# Substitutions in a nanobody directed at a tyrosine recombinase

An arginine, set on a strand directly beside a glutamate, offers a binder a positive charge, hydrogen-bond donors and a long side chain to lie against. It belongs to a highly charged surface of the target, a tyrosine-type recombinase/integrase from Alphaproteobacteria. The binder is a 116-residue nanobody. All structures and binding effects here are computed rather than measured, and may be mistaken.

Target sequence: MKDGFKAERIDDDDEASVARDNQVLTDAQIGTLLRAAREIDDEQGFEGDLHRIVVCLAATGARFAQARRMRVSDAQREEQRLMVPGSYKGRGGNGGSVPVPVGEDVIELLSPVILDRPKEAPLFERWSYEQEAGSIVWRKSERGPWKTAELTRPWHAIRDRAALPGAIPYALRHSSIVRGLRNRLPIQHVAKLHNTSVKMIERHYAKYISTALEDLARAAVVPLVPRHAENSVGRG

Starting nanobody: QLQLVESGGGLVQAGGSLRLSCTASGSTGSMGWFRQGPGKEREFVAYITSKGSVTYYADSVKGRFTISRDNAKNTLYLQMNSLKSEDTAVYYCAARGPGSFGFNVWGKGTRVTVSS

This is the structural model for those sequences.
Amino acid sequence: MKDGFKAERIDDDDEASVARDNQVLTDAQIGTLLRAAREIDDEQGFEGDLHRIVVCLAATGARFAQARRMRVSDAQREEQRLMVPGSYKGRGGNGGSVPVPVGEDVIELLSPVILDRPKEAPLFERWSYEQEAGSIVWRKSERGPWKTAELTRPWHAIRDRAALPGAIPYALRHSSIVRGLRNRLPIQHVAKLHNTSVKMIERHYAKYISTALEDLARAAVVPLVPRHAENSVGRG
Amino acid sequence: QLQLVESGGGLVQAGGSLRLSCTASGSTGSMGWFRQGPGKEREFVAYITSKGSVTYYADSVKGRFTISRDNAKNTLYLQMNSLKSEDTAVYYCAARGPGSFGFNVWGKGTRVTVSS
């Protein structure tokens, strides 16, 4: 029996990426990417649509496929969190949305697209374009949800502006996972926040787990051997 | 300025059907239907994009209500089937006007009463 199902394209760049060192971005590099996203947004007439979704990816570590399915109701201003829906294709998600805390700056950025919109509408929309008859001019047609491939071209402009050639959108997710590990979140919590499994994190982020454990162990080191009495002269 | 006028409300028995219309005074962007039941806050019913390529429904009406638009007539429709008593409300037409991402133009509403 045919259920009227239509195969939906999956962005292979978002799904298949393995965390390489050049795809784990520093906080400074993320800041540069986000500034570039704002600039490209302004220059290419996105009216904030590109900047908002890229900031969401950075703040949550969500896959682009997940961000595309967020509703207005998922931006919870009073709780300062975004409810990130489970993985497309049911990849062992917990069957529902995961609450991800975000800063007041992220909530404020989203305010224009939350206000007076239906709670069930897509949080992230963009303009579609169509070509005028007999012209090379493209103009805005209507607003609707982001489609699978629509981040590719603007992302390339963003990474080029940021001087980060080769960076893929999934790098924001890799960086978010690694940040959680480096900030000593339990691996189970990192997995839950990113709608993935401990097994997947162990498989793809092993070197960062080891580094984080050593850093944690070092932070617990205490002095055990008394020092001799110091001179009366201090040291600057 | 842009104006929206609803029509088609009335009294209907449970299980029945009713079609609401909303005529806009000019071209609009995205449009939607909202409703406010007795003692309740206004809630979303259905949404349609400016060319009609995307529609969106509240879970409570999905499968029973159909939103559509005829842009040549600047008219929005809501076909309501299999009506229930909980569908009793004042139904409002809304449109996205210039300079906003949200609905900033609203009609005065049309009353729908579903009797059992």

Numbering runs sequentially along each chain and follows no antibody scheme. In the starting model, binder Thr49, Ser50, Lys51 and Ser53 form hydrogen bonds with target Glu142. Binder Phe101 rests against the neighbouring arginine, Arg143, while binder Phe34, Phe44 and Phe103 gather around Pro118 in a target loop.

1. The first substitution is F101Y, and predicted binding worsens. Binder Phe101 lies against target Arg143 and the helical residues Pro112 and Val113. Tyrosine adds only a hydroxyl, yet the variant cannot be placed reliably on the target. Accommodating a polar group here may carry a cost, and the starting design stays.

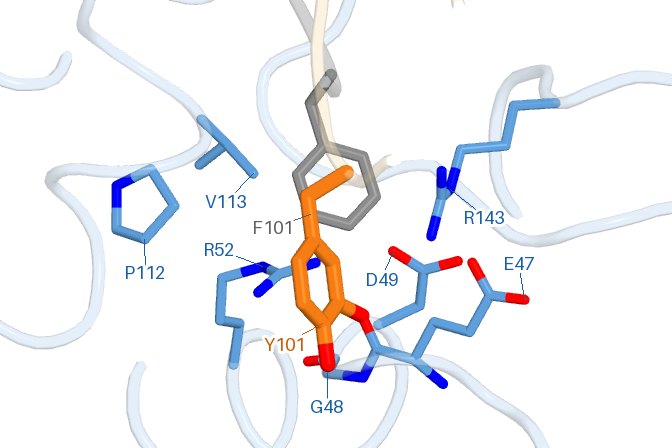
F101Y, with the old side chain in gray, the new one in orange, and target residues including Pro112, Val113 and Arg143 in blue. Only one of the repeated predictions is pictured each time, with dashes for its possible hydrogen bonds; the text counts only contacts that most of the models share.

2. Relative to the starting design, S50R makes the predicted interaction weaker. Binder Ser50 has a backbone hydrogen bond with target Glu142. An arginine might seem suited to this acidic neighbour, but no dependable complex emerges, perhaps because the long side chain crowds the loop. Ser50 is retained.

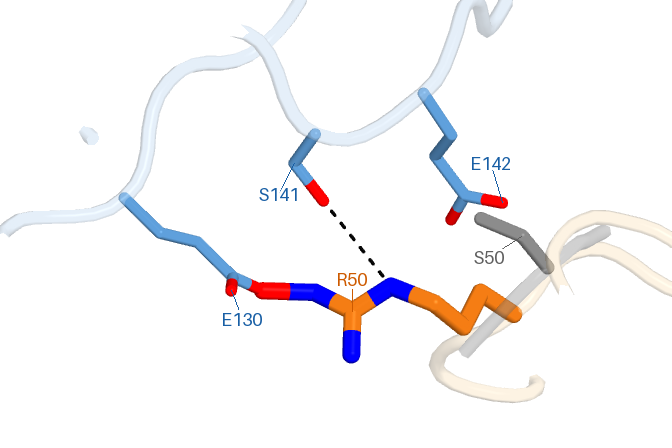
S50R beside target Glu130, Ser141 and Glu142.

3. The S53G+Y56M+F101T variant is expected to bind worse than the starting design. It replaces the serine bonded to target Glu142, the tyrosine lying along target Glu120, Ala121 and Pro122, and the ring beside target Arg143. Its new contacts are uncertain, and the loss cannot be assigned to one substitution. None is kept.

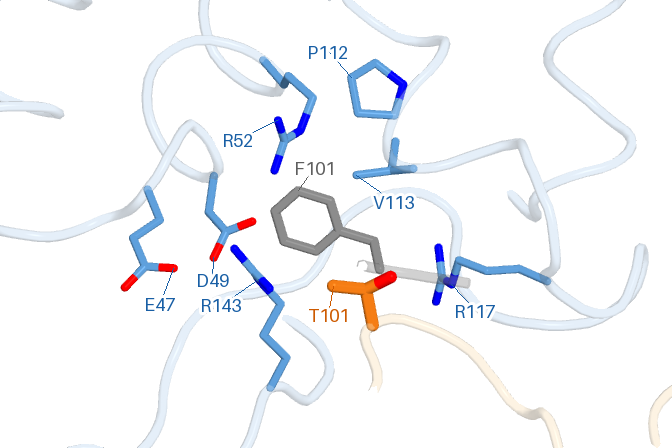
F101T among target residues including Pro112, Val113 and Arg143.

4. By prediction, S30H leaves the nanobody binding far more tightly. Binder Ser30 has no consistent partner, whereas histidine lies against target Arg143 and hydrogen-bonds to its backbone. The imidazole ring plausibly supplies both reach and a flat packing face. Elsewhere, binder Phe101 gains contact with target Arg52, and binder Phe34 leaves target Pro118. This variant becomes the best design so far.

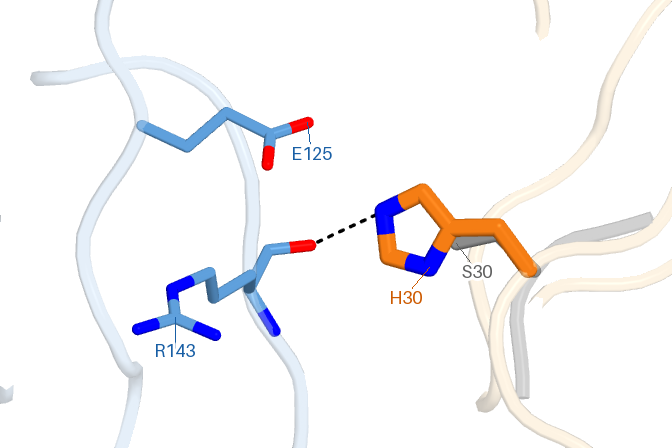
S30H beside target Glu125 and Arg143.

5. With F101Y added to the His30 design, the modelled interaction loses strength. The tyrosine gives up target Pro112 but hydrogen-bonds to target Asp49, Arg52 and Arg143, and engages Arg117 as well. Among other shifts, binder Gly99 gains a backbone hydrogen bond with target Arg143, binder His30 stops packing against that arginine, and binder Thr49 loses its bond to target Glu142. The losses may outweigh the gains, so added hydrogen bonds alone are a poor guide. Phe101 stays.

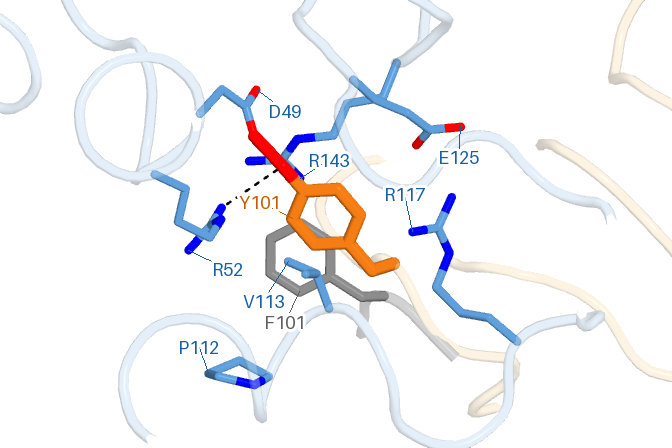
F101Y with target residues including Asp49, Arg52, Arg117 and Arg143.

6. The next substitution is R96P, and predicted binding worsens sharply. In the best design so far, binder Arg96 forms a salt bridge with target Glu125, although it also sits near the like charge of target Arg117. Proline removes the charge and restricts the backbone, possibly distorting the loop that carries binder Phe101 and Phe103. The variant has no reliable placement and is dropped.

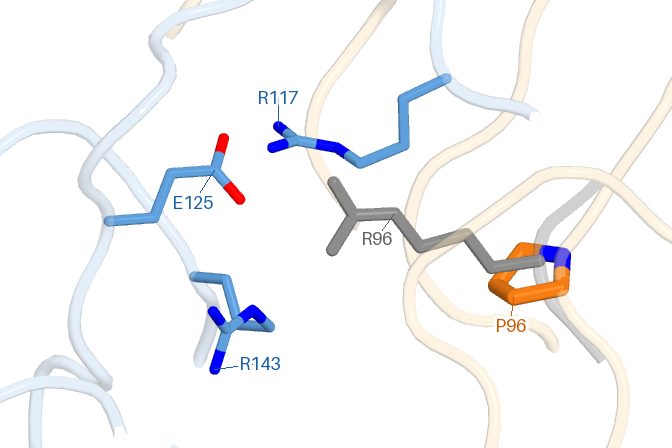
R96P near target Arg117, Glu125 and Arg143.

7. Relative to the best design so far, H30D+V54H+F101S makes the computed interaction much weaker. Binder Val54 only grazes target Pro145, but binder His30 and Phe101 both lie against target Arg143. Losing those rings is a likely cause, though the new contacts are unresolved and this trial does not separate the substitutions. All are discarded.

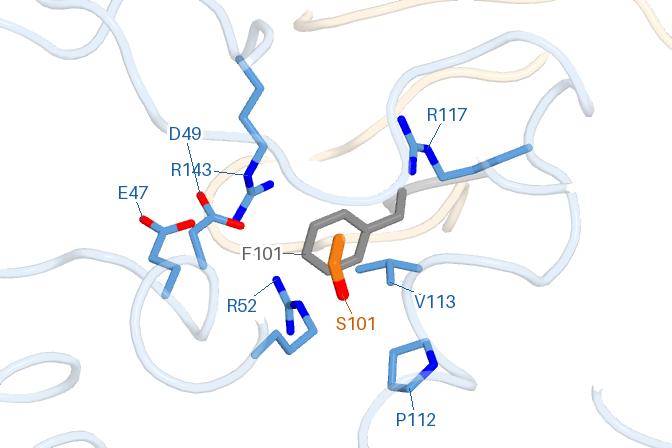
F101S among target residues including Arg52, Pro112, Val113 and Arg143.

8. The S53G variant is predicted to bind far worse than the best design so far. Glycine lacks the hydroxyl with which binder Ser53 hydrogen-bonds to target Glu142, and it also makes a backbone more flexible. Either effect could explain why no convincing complex is found. Ser53 remains.

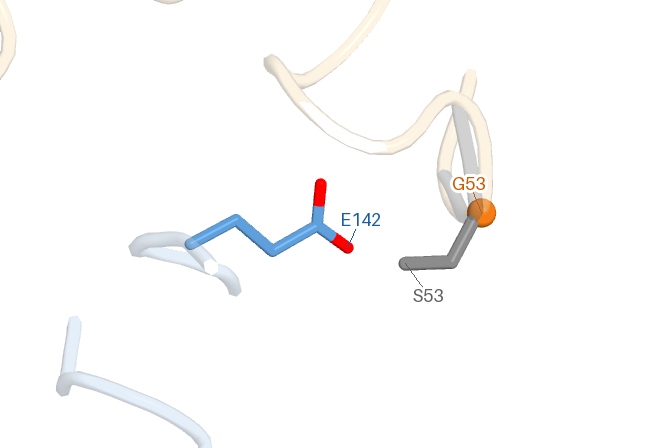
S53G, laid onto the earlier design's pose, beside target Glu142.

9. In the model, Y56Q leaves the nanobody binding much less tightly and is set aside. In the best design so far, binder Tyr56 only brushes target Arg71 and Glu120, and the glutamine's position is uncertain. Such light contacts do not explain so large a loss.

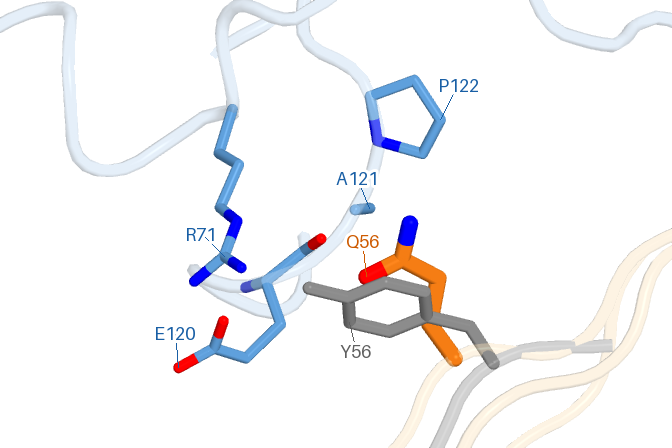
Y56Q near target Arg71, Glu120, Ala121 and Pro122.

10. The predicted interaction of the F101Q variant loses much strength against the best design so far. Binder Phe101 fits against target Arg52, Pro112, Val113 and Arg143. A flexible, polar glutamine probably cannot replace a broad ring against these nonpolar groups and arginine side chains. No clear binding arrangement emerges, and phenylalanine is kept.

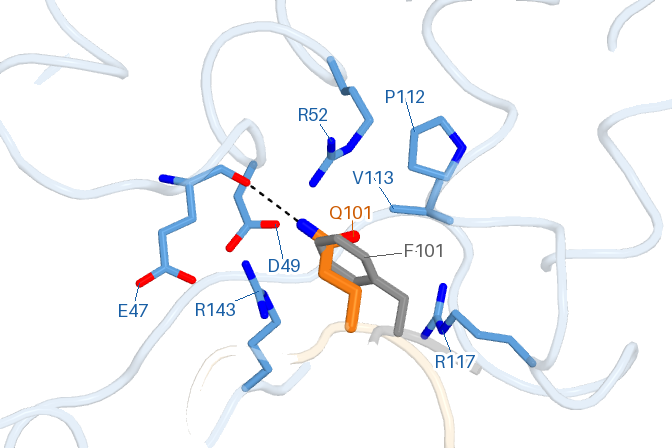
F101Q with target residues including Arg52, Pro112, Val113 and Arg143.

11. Here F101S is tried alone, and computed binding worsens greatly. Serine is presumably too short to span the surface that phenylalanine covers, from target Val113 to Arg143. The variant cannot be positioned with confidence and is rejected. This part of trial 7 is therefore enough by itself to cause a large predicted loss.

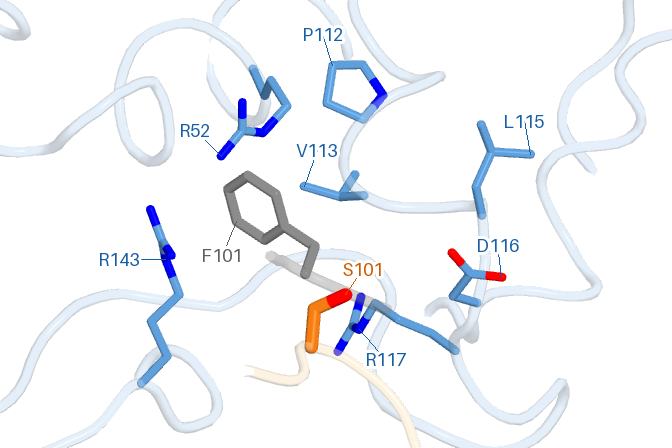
F101S near target residues including Val113, Arg117 and Arg143.

12. Relative to the best design so far, H30W makes the expected interaction far weaker. Tryptophan, like histidine, has a ring and a hydrogen-bond donor, yet it yields no trustworthy placement. Its bulk may not fit where binder His30 meets the backbone of target Arg143. Histidine stays.

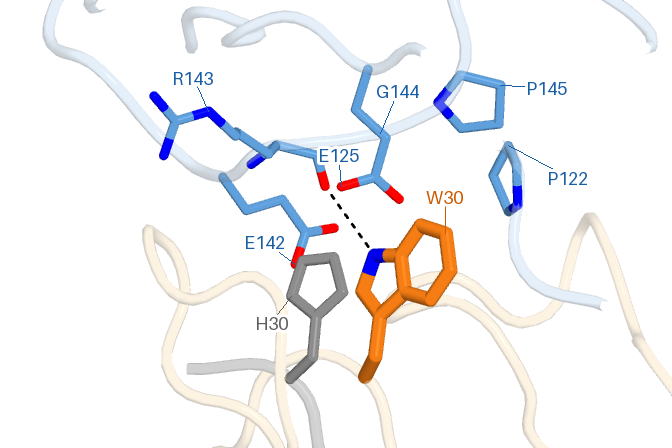
H30W among target residues including Glu125, Glu142 and Arg143.

13. The R96E+S100L+F101Y variant is predicted to bind far better and becomes the best design so far. Binder Glu96 gives up the salt bridge to target Glu125 but replaces a like charge near target Arg117 with an opposite one, in light contact. Binder Leu100 grazes target Arg143, whereas serine had no steady partner. Binder Tyr101 no longer packs against target Arg52 and Pro112 as phenylalanine did, but lies against Val113, Arg117 and Arg143 and hydrogen-bonds to Asp49 and Arg143. Binder His30 keeps its contacts and adds a hydrogen bond to target Glu125, and binder Gly99 gains a backbone bond with target Arg143. Since F101Y alone is unfavorable, its companions evidently matter. Reversing the charge may relieve repulsion and free Glu125 for the histidine, but no variant isolates that effect.

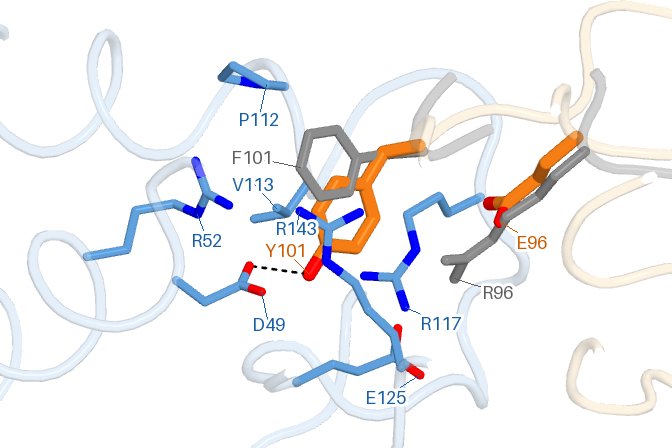
F101Y and R96E with target residues including Asp49, Arg117, Glu125 and Arg143.

14. Applied to this new design, H30D is expected to leave it binding much less tightly. Binder His30 now links target Glu125 and Arg143. Aspartate removes the ring and would bring a negative charge near the glutamate. Repulsion is plausible, though the variant's contacts cannot be established, and His30 is retained.

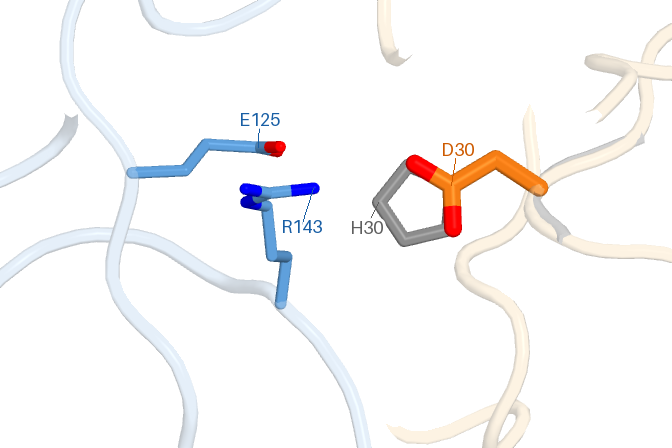
H30D, laid onto the earlier design's pose, beside target Glu125 and Arg143.

15. The modelled interaction of the E96R+Y101I+G102K variant falls far below that of the best design so far. Isoleucine cannot make the tyrosine's hydrogen bonds to target Asp49 and Arg143, and the other substitutions add positive charge at positions near target Arg117. Any of these could contribute, as the new arrangement is unresolved. None is carried forward.

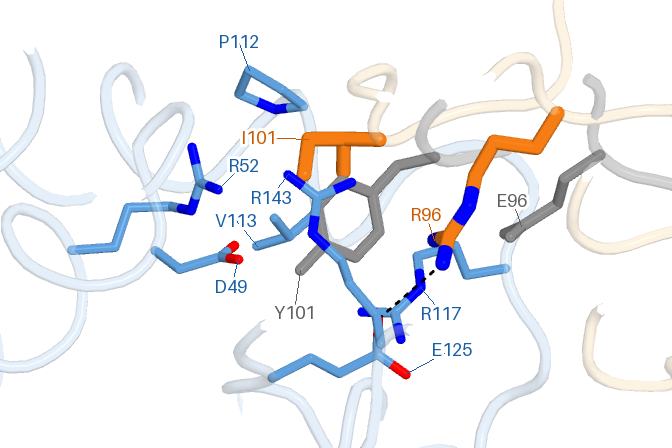
Y101I and E96R with target residues including Asp49, Arg117, Glu125 and Arg143.

16. With G102Y, predicted binding worsens markedly. Binder Gly102 skims the target loop at Leu115, Asp116 and Arg117, beside the backbone pairing of binder Phe103 with target Asp116. A large ring may obstruct this approach, or the binder loop may need glycine's flexibility. No reliable complex results, and glycine stays.

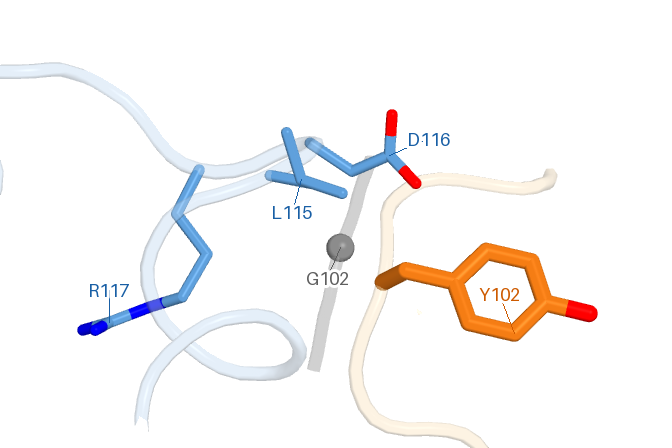
G102Y beside target Leu115, Asp116 and Arg117.

The best design overall comes from trial 13 and carries S30H+R96E+S100L+F101Y. It is predicted to bind far better than the starting nanobody, with moderate confidence in the modelled interface.

Final nanobody: QLQLVESGGGLVQAGGSLRLSCTASGSTGHMGWFRQGPGKEREFVAYITSKGSVTYYADSVKGRFTISRDNAKNTLYLQMNSLKSEDTAVYYCAAEGPGLYGFNVWGKGTRVTVSS

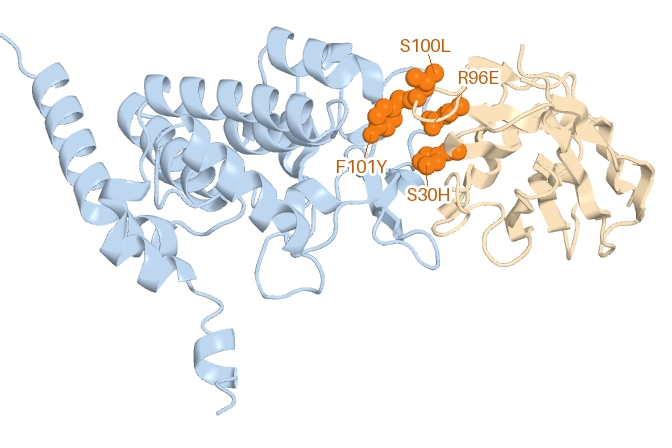
The whole final complex, with the target in pale blue, the binder in pale orange, and side chains that differ from the start as orange spheres.

The predictions favor a binder that surrounds target Arg143, with histidine at position 30 and an aromatic ring at 101. Phenylalanine is preferred when 101 alone is varied, while tyrosine, reaching target Asp49, succeeds in company with binder Glu96 and Leu100. Binder Thr49, Lys51 and Ser53 supply hydrogen bonds to target Glu142, and the rings of binder Phe44, Tyr47, Tyr56 and Phe103 cover the target loop from Pro118 to Pro122. In the binder, the predictions argue against aspartate or tryptophan at 30, arginine at 50, glycine at 53, glutamine at 56, proline at 96, a polar side chain without a ring at 101, and a bulky tyrosine in place of Gly102.